The target is a Roadblock/LC7 domain-containing protein from an Acidobacteriota bacterium.

Target sequence: MPDFNMVIYEEDLIQLEKSLGGLQEEANARFVFLIDRSGQQLGCVGDTEALDTTSLSALTAGNVAATEGLAQLIGETNFASLFHEGKRDNLHITLINRDAILLVAFDERSSLGLVRLRVAQATETIGSTLAEISRRQKERRAGDNGGASPLPEITDEDIDSLFSD

Starting minibinder sequence: QREIYLFSEEQQDKMSKIYRDFLAAVSKSEKKFEKVLEKFYKFLKEVGSAELSAAATINFVAFVKAVGAPKELLDLFRDSLKEFRRQ

Co-folded model of the target and the binder:
Amino acid sequence: MPDFNMVIYEEDLIQLEKSLGGLQEEANARFVFLIDRSGQQLGCVGDTEALDTTSLSALTAGNVAATEGLAQLIGETNFASLFHEGKRDNLHITLINRDAILLVAFDERSSLGLVRLRVAQATETIGSTLAEISRRQKERRAGDNGGASPLPEITDEDIDSLFSD
Amino acid sequence: QREIYLFSEEQQDKMSKIYRDFLAAVSKSEKKFEKVLEKFYKFLKEVGSAELSAAATINFVAFVKAVGAPKELLDLFRDSLKEFRRQ
């Protein structure tokens, strides 16, 4: 029997987005993403109009997955964060409660030190929000049930679209 | 109103492992990639939600494309996904 799945509703999405916006402002970040470990975007704020956010979210989840494999090879439980230093932009990536990934992009208007400080503060808030959502959904999920068919209305044309450029 | 279906921790662990297995397989052979796809389709069957199955499919296809998988593997994935849907 499959596990019932939780749903993040509009009021919780608004709360998460508010937390991301606060982080973006306080860290002087270009943009911030909240992504689950399957690559699904949970929220984003900031300068994202020119981004392929689907690819960014999927690659970030893959990055974390690869890093978990690296941790296993050297006998580490996990890594608290990842930092990618670029020529102009930097990425700080943190795992929250094994549920979500927080990605912060910043440039020379900020610093790794400031970003680390604000991320630590935001992680507490976001982690608490996600935990509360999980708690409420465990109380409710007895009545919810997904369909039997994994991909019931998707056509061959829909599938071709996923693979097109 | 907006809704996001949340994967359970166990489902996220499985997807994370599928991503890792793909990265290990992508430069090897079509047979190794096909084994990763088998794990992915098993995961879709276990998910129990059309919404989550669609999300996982969108995300995994996006990942395979974004890491620069060869056209041969992308074509194989596309064709096998069509076959899986028909079942």

All structures and outcomes here were computed from models of the interface, not measured.

Round 1 paired Phe7Leu with Gln12Lys in the binder, and the bottom line was essentially unchanged predicted binding. On helix 1, Lys12 traded hydrogen bonds to the target backbone for salt bridges with target Asp36 and Asp99, while the smaller Leu7 in the preceding loop only grazed target Ser38. A gain and a loss may have cancelled, and the starting design remained the parent.

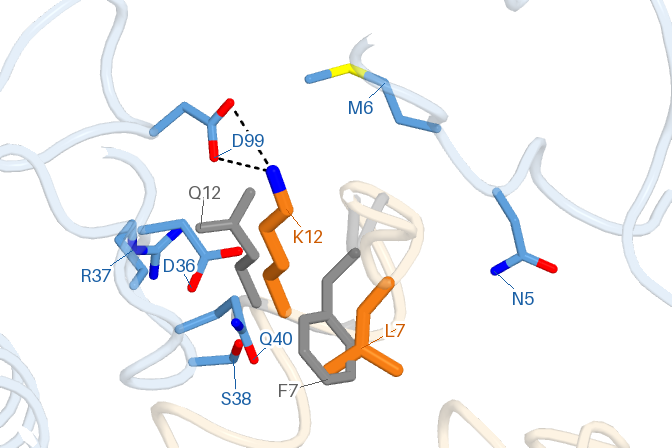
Gln12Lys and Phe7Leu near target Asp36, Ser38 and Asp99, with old side chains gray, new ones orange and target residues blue. Dashes in these pictures mark polar contacts in a single prediction; the description keeps to bonds found in a majority of the models.

Benchmarked against the parent, round 2's Ala66Lys ranked about equally for predicted binding and was dropped. This helix 3 lysine kept the contact with target Leu59 and reached target Ser55 and Asp52, but the new salt bridge perhaps only repaid the cost of desolvating the charges.

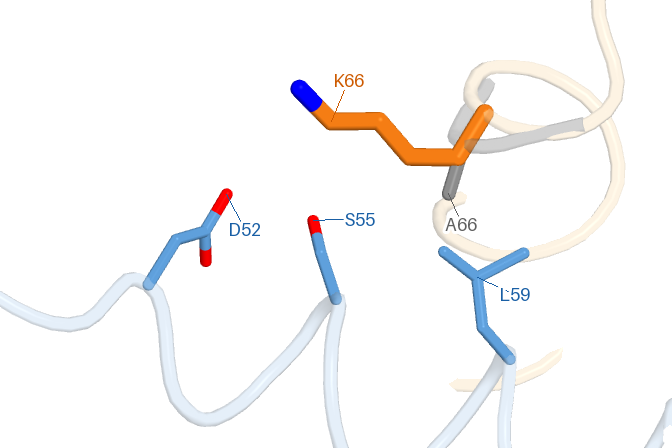
Ala66Lys beside target Asp52, Ser55 and Leu59.

For Ser8Thr in round 3, the model returned improved binding. Serine, just ahead of helix 1, had only brushed the target's N-terminal segment, whereas threonine settled against its Asp3, Phe4 and Asn5. Binder Glu9 also gained a backbone hydrogen bond with target Pro2. The extra methyl group probably helped seat this segment, and the variant became the parent.

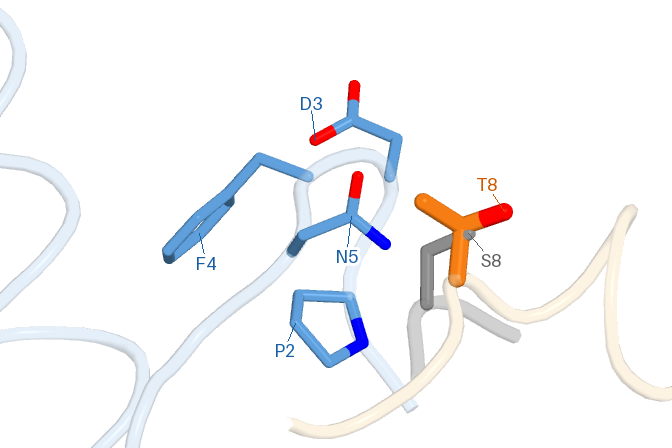
Ser8Thr with target Pro2, Asp3, Phe4 and Asn5.

Once round 4 introduced Arg2Ala, Asn59Ala and Ala66Leu, predicted binding was neither tighter nor weaker. Position 2 gave up salt bridges to target Glu10 and Glu17, position 59 lost its hydrogen bonds to target Ser38, and Leu66 touched the same residues as alanine had. The contacts do not explain why these losses were tolerated, and the parent stood.

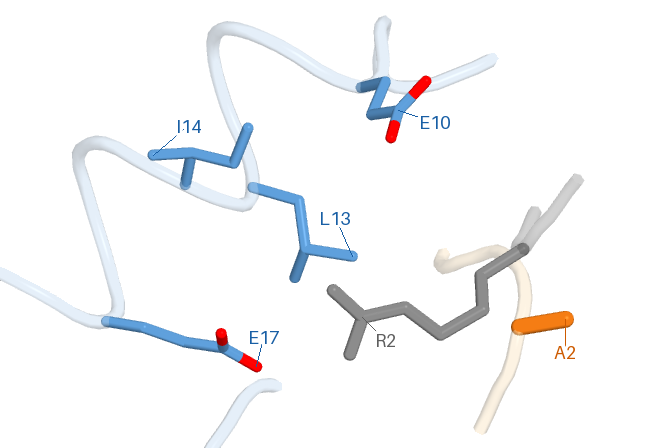
Arg2Ala near target Glu10, Leu13 and Glu17.

In round 5, Glu9Ser and Gln12Leu rendered the design a stronger predicted binder, and both were kept. Ser9 gave up a salt bridge with target Arg98 but replaced a like-charge approach to target Asp99 with a hydrogen bond. Leu12 exchanged hydrogen bonds for broader packing across target Asp36, Arg37, Ser38 and Asp99. Either charge relief or better packing could account for the gain.

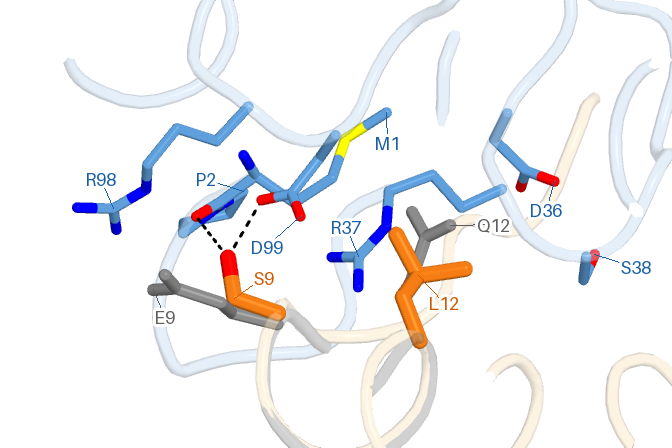
Glu9Ser and Gln12Leu among target Arg37, Ser38, Arg98 and Asp99.

Round 6 tried Glu3Ile, and the verdict was no real change in modelled binding. On the binder's strand, glutamate had rested against target Val7 and Tyr9, while isoleucine met only Tyr9. The charge seemed dispensable, but the swap was not adopted.

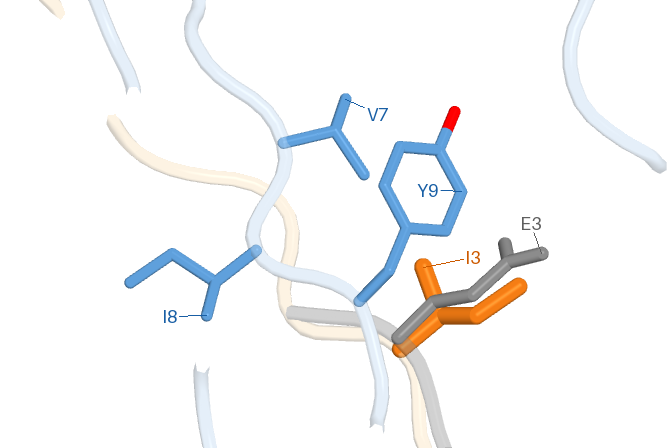
Glu3Ile alongside target Val7, Ile8 and Tyr9.

Compared with the parent, round 7's Arg2Ile and Leu6Val variant ranked level for predicted binding and was set aside. Val6 preserved leucine's contacts, including those with target Met6 and Ile8. Ile2 lost the salt bridges but held its backbone hydrogen bond to target Glu10, again suggesting that the arginine's charge mattered little.

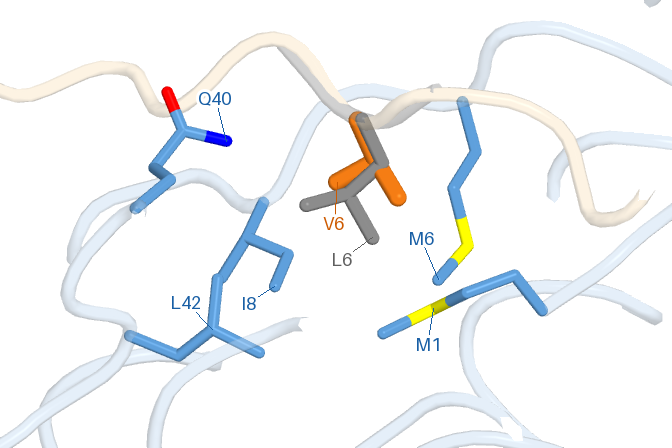
Leu6Val near target Met1, Met6 and Ile8.

For Gln11Phe with Leu12Tyr in round 8, the model reported severely impaired binding, so neither was kept. Phe11 lay against target Phe4 but could not make glutamine's hydrogen bond to target Asn5. Tyr12 hydrogen-bonded to target Asp36, while binder Phe7 came away from target Ser38. The adjacent rings may have crowded this end of helix 1, though neither can be blamed alone.

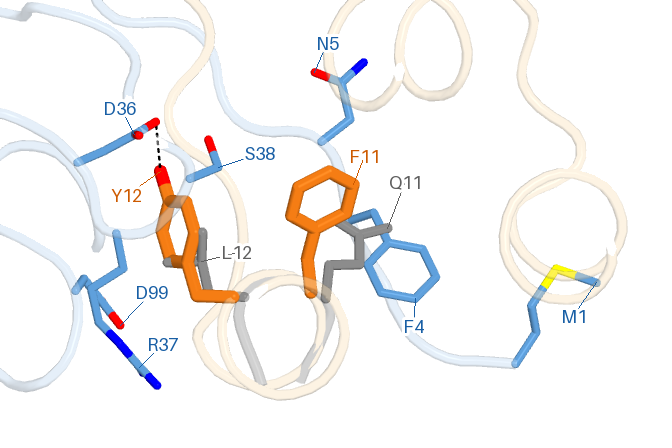
Gln11Phe and Leu12Tyr with target Phe4, Asn5, Asp36 and Ser38.

With Phe7Arg and Thr8Ile in place in round 9, the design became a far weaker predicted binder and was discarded. The parent's loop had nestled against target Ser38 and Asp3 through Asn5, but the variant could not be placed reliably, so its contacts offer no explanation. Replacing a ring with a charge, or losing threonine's hydroxyl, might have unsettled the loop.

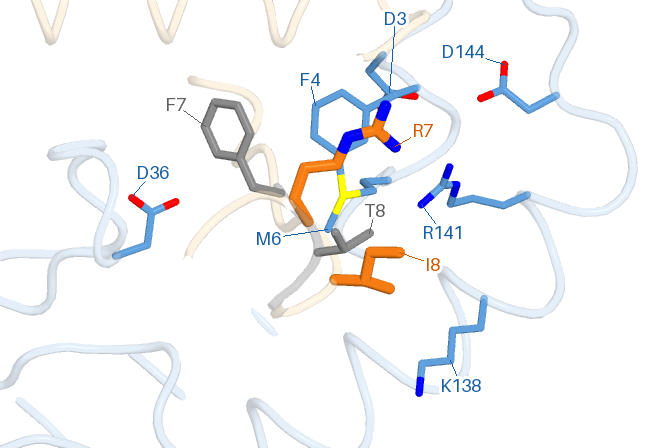
Phe7Arg and Thr8Ile, with target residues including Asp3, Phe4, Met6 and Asp36.

Round 10's Ile4Gln, Ser9Tyr and Lys65Met made the binder less potent in the prediction, and the parent stayed. Gln4 lost the strand's backbone pairing with target Ile8 and its packing against target Leu13, Gln40 and Leu42. Tyr9 lost serine's hydrogen bonds, and Met65 kept target Phe163 but shed the polar links to the target's C-terminus. Any of these could have contributed.

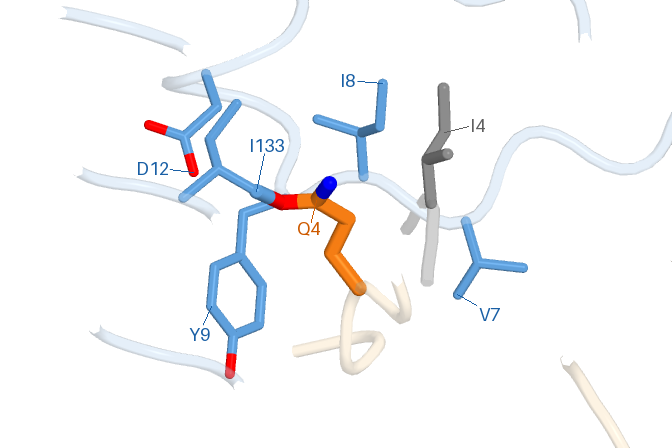
Ile4Gln near target Val7, Ile8 and Tyr9, with the old binder laid onto the new pose.

The upshot of Ser16Arg and Tyr19Phe in round 11 was poorer predicted binding, and both were dropped. Serine on helix 1 had hydrogen-bonded to target Arg37; arginine reached target Glu68 but put a positive charge beside that same Arg37. Phe19 still packed but lacked the hydroxyl that had bonded to the backbone of target Ser38. Repulsion, lost hydrogen bonds or both probably outweighed the new salt bridge.

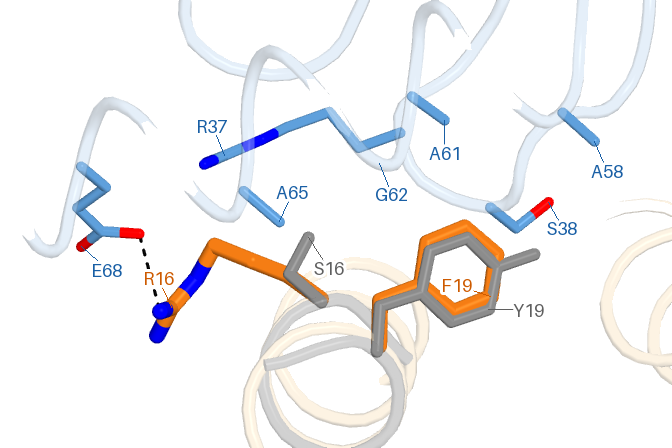
Ser16Arg and Tyr19Phe facing target Arg37, Ser38, Ala61 and Glu68.

Set against the parent, round 12's Ala55Thr and Ile58Thr variant ranked higher for predicted binding and replaced it. Both helix 3 positions had scarcely reached the target. Now Thr55 leaned on target Gln40 and Thr58 on target Leu162. One side chain grew and the other shrank, which suggests better fit rather than simply more bulk, although their contributions were not separated.

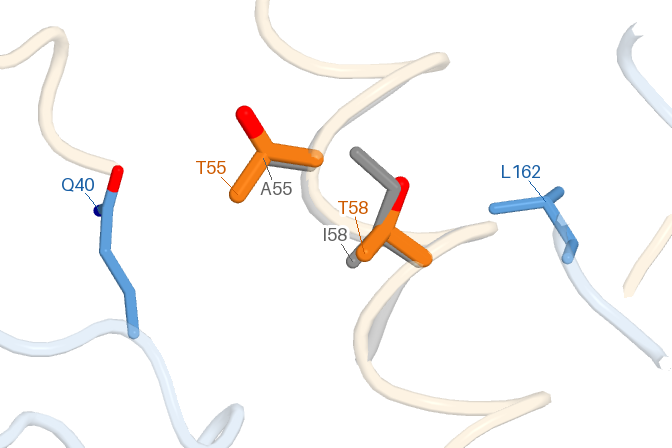
Ala55Thr and Ile58Thr with target Gln40 and Leu162.

Round 13 brought Ala66Lys to this new parent, and the model showed practically unaltered binding. Lysine again added a salt bridge to target Asp52 while retaining alanine's contacts with target Ser55 and Leu59, but binder Asn59 lost a hydrogen bond to target Ser38. Position 66 appeared permissive, and alanine stayed.

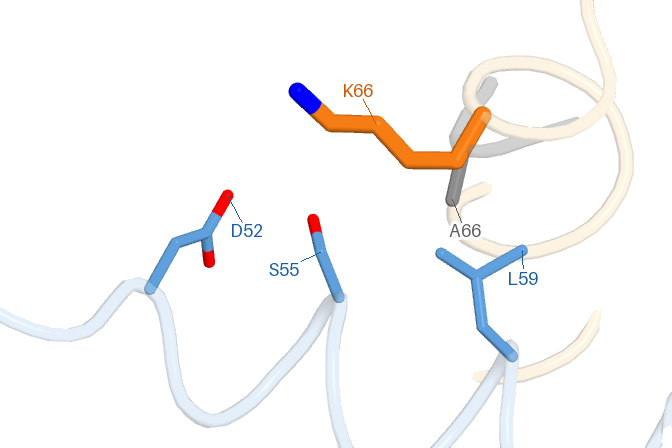
Ala66Lys with target Asp52, Ser55 and Leu59.

After Lys65Arg and Phe84Tyr went in for round 14, the design was predicted to bind about as tightly as before. Arg65 reproduced lysine's hydrogen bonds to the backbone of target Leu162 and Ser164 and formed a salt bridge with target Asp165. On helix 4, Tyr84 lost phenylalanine's contact with target Pro150, possibly offsetting that. Neither swap was carried forward.

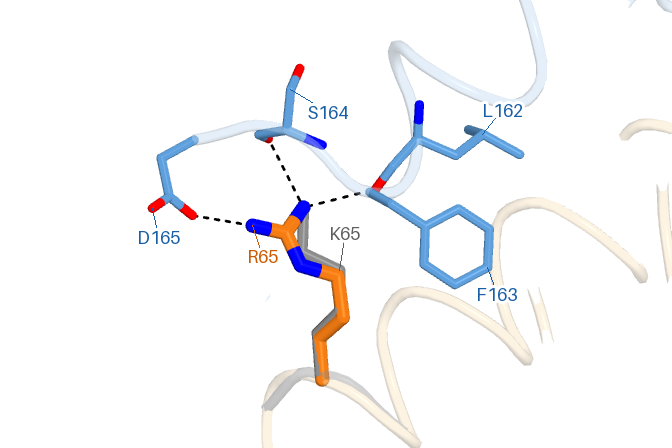
Lys65Arg beside target Leu162 through Asp165.

In round 15, Gln1Tyr, Phe7Tyr and Leu74Val left the design a weaker predicted binder, and it was dropped. Position 1 still only skimmed target Glu10, Tyr7 still met target Ser38, and Val74 still met target Phe163. Binder Asn59, however, lost its hold on Ser38 of the target, so the cost may have been indirect, with no single swap clearly responsible.

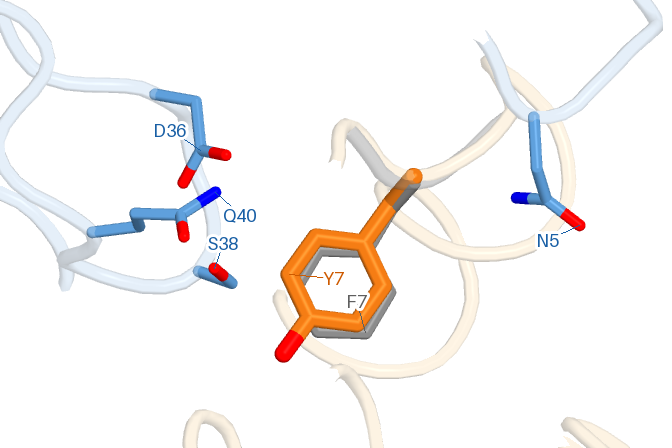
Phe7Tyr among target Asn5, Asp36, Ser38 and Gln40.

Round 16 combined Glu3Ile, Ser27Asn and Glu51Pro, and the net result was improved predicted binding, making this the parent. On helix 3, Pro51 packed against target Leu151, where glutamate had made no lasting contact, although nearby contacts with target Pro150 and Pro152 were lost. Ile3 again met only target Tyr9 and had been neutral alone, while loop residue 27 stayed off the interface. Proline is therefore the likeliest contributor, but it was never tested alone.

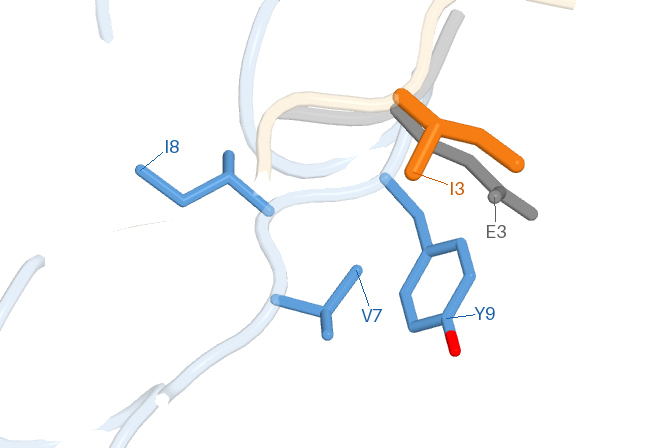
Glu3Ile next to target Val7, Ile8 and Tyr9.

Judged against that parent, round 17's Ile4Ser and Leu12Arg variant ranked far lower for predicted binding and was rejected. Ser4 kept the backbone pairing with target Ile8 but vacated the patch of target Leu13, Gln40 and Leu42. Arg12 formed salt bridges with target Asp36 and Asp99 but lost leucine's packing against target Arg37 and Ser38. Both variants with a polar residue 4 fared badly, which points to lost hydrophobic packing, though each carried other swaps.

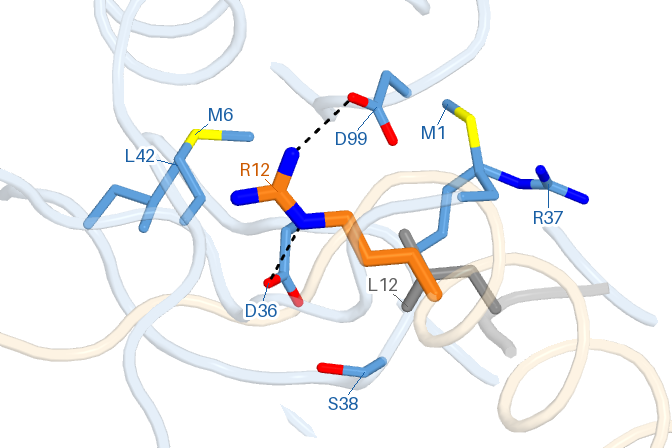
Leu12Arg near target Asp36, Arg37, Ser38 and Asp99.

The best design was the one from round 16, which ranked far above the start for predicted binding and had a confidently modelled interface. It carried Glu3Ile, Ser8Thr, Glu9Ser, Gln12Leu, Ser27Asn, Glu51Pro, Ala55Thr and Ile58Thr.

Final sequence: QRIIYLFTSEQLDKMSKIYRDFLAAVNKSEKKFEKVLEKFYKFLKEVGSAPLSATATTNFVAFVKAVGAPKELLDLFRDSLKEFRRQ

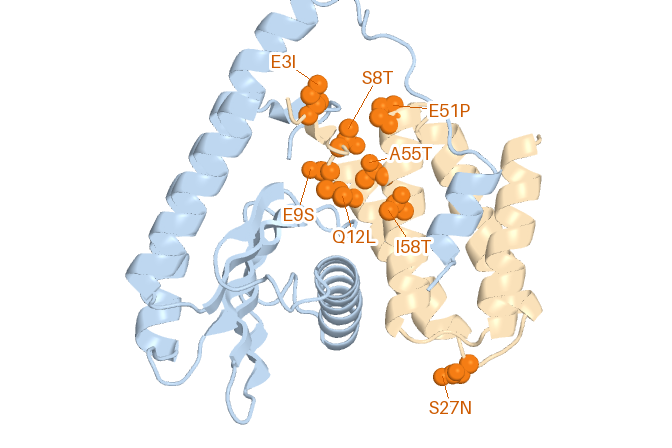
The final complex, with the target pale blue, the binder pale orange and side chains that differ from the start as orange spheres.

The predictions favor a binder that pairs a strand with the target's Met6 to Glu10 stretch, with hydrophobic Ile4 and an aliphatic residue at position 6. They favor Phe7 followed by Thr8, the only gain traced to a single swap. On helix 1, the preferred combination is a small, neutral hydrogen-bonding residue at 9 and leucine at 12, with Gln11, Ser16 and Tyr19 bonding to target Asn5, Arg37 and Ser38. On helix 3, it is proline at 51 and threonines at 55 and 58. Binder Val61, Leu74, Phe77 and Leu81 provide a hydrophobic bed for target Ile159, Leu162 and Phe163, edged by basic side chains, though that surface was little tested.

Extra salt bridges from binder positions 12, 16, 65 and 66 brought no predicted gain in the variants tried. With the caveat that these swaps came in groups, the models argue against a polar residue at 4, arginine at 7 with isoleucine at 8, aromatic rings at 9, 11 and 12, and a positive charge at 16 combined with loss of the Tyr19 hydroxyl.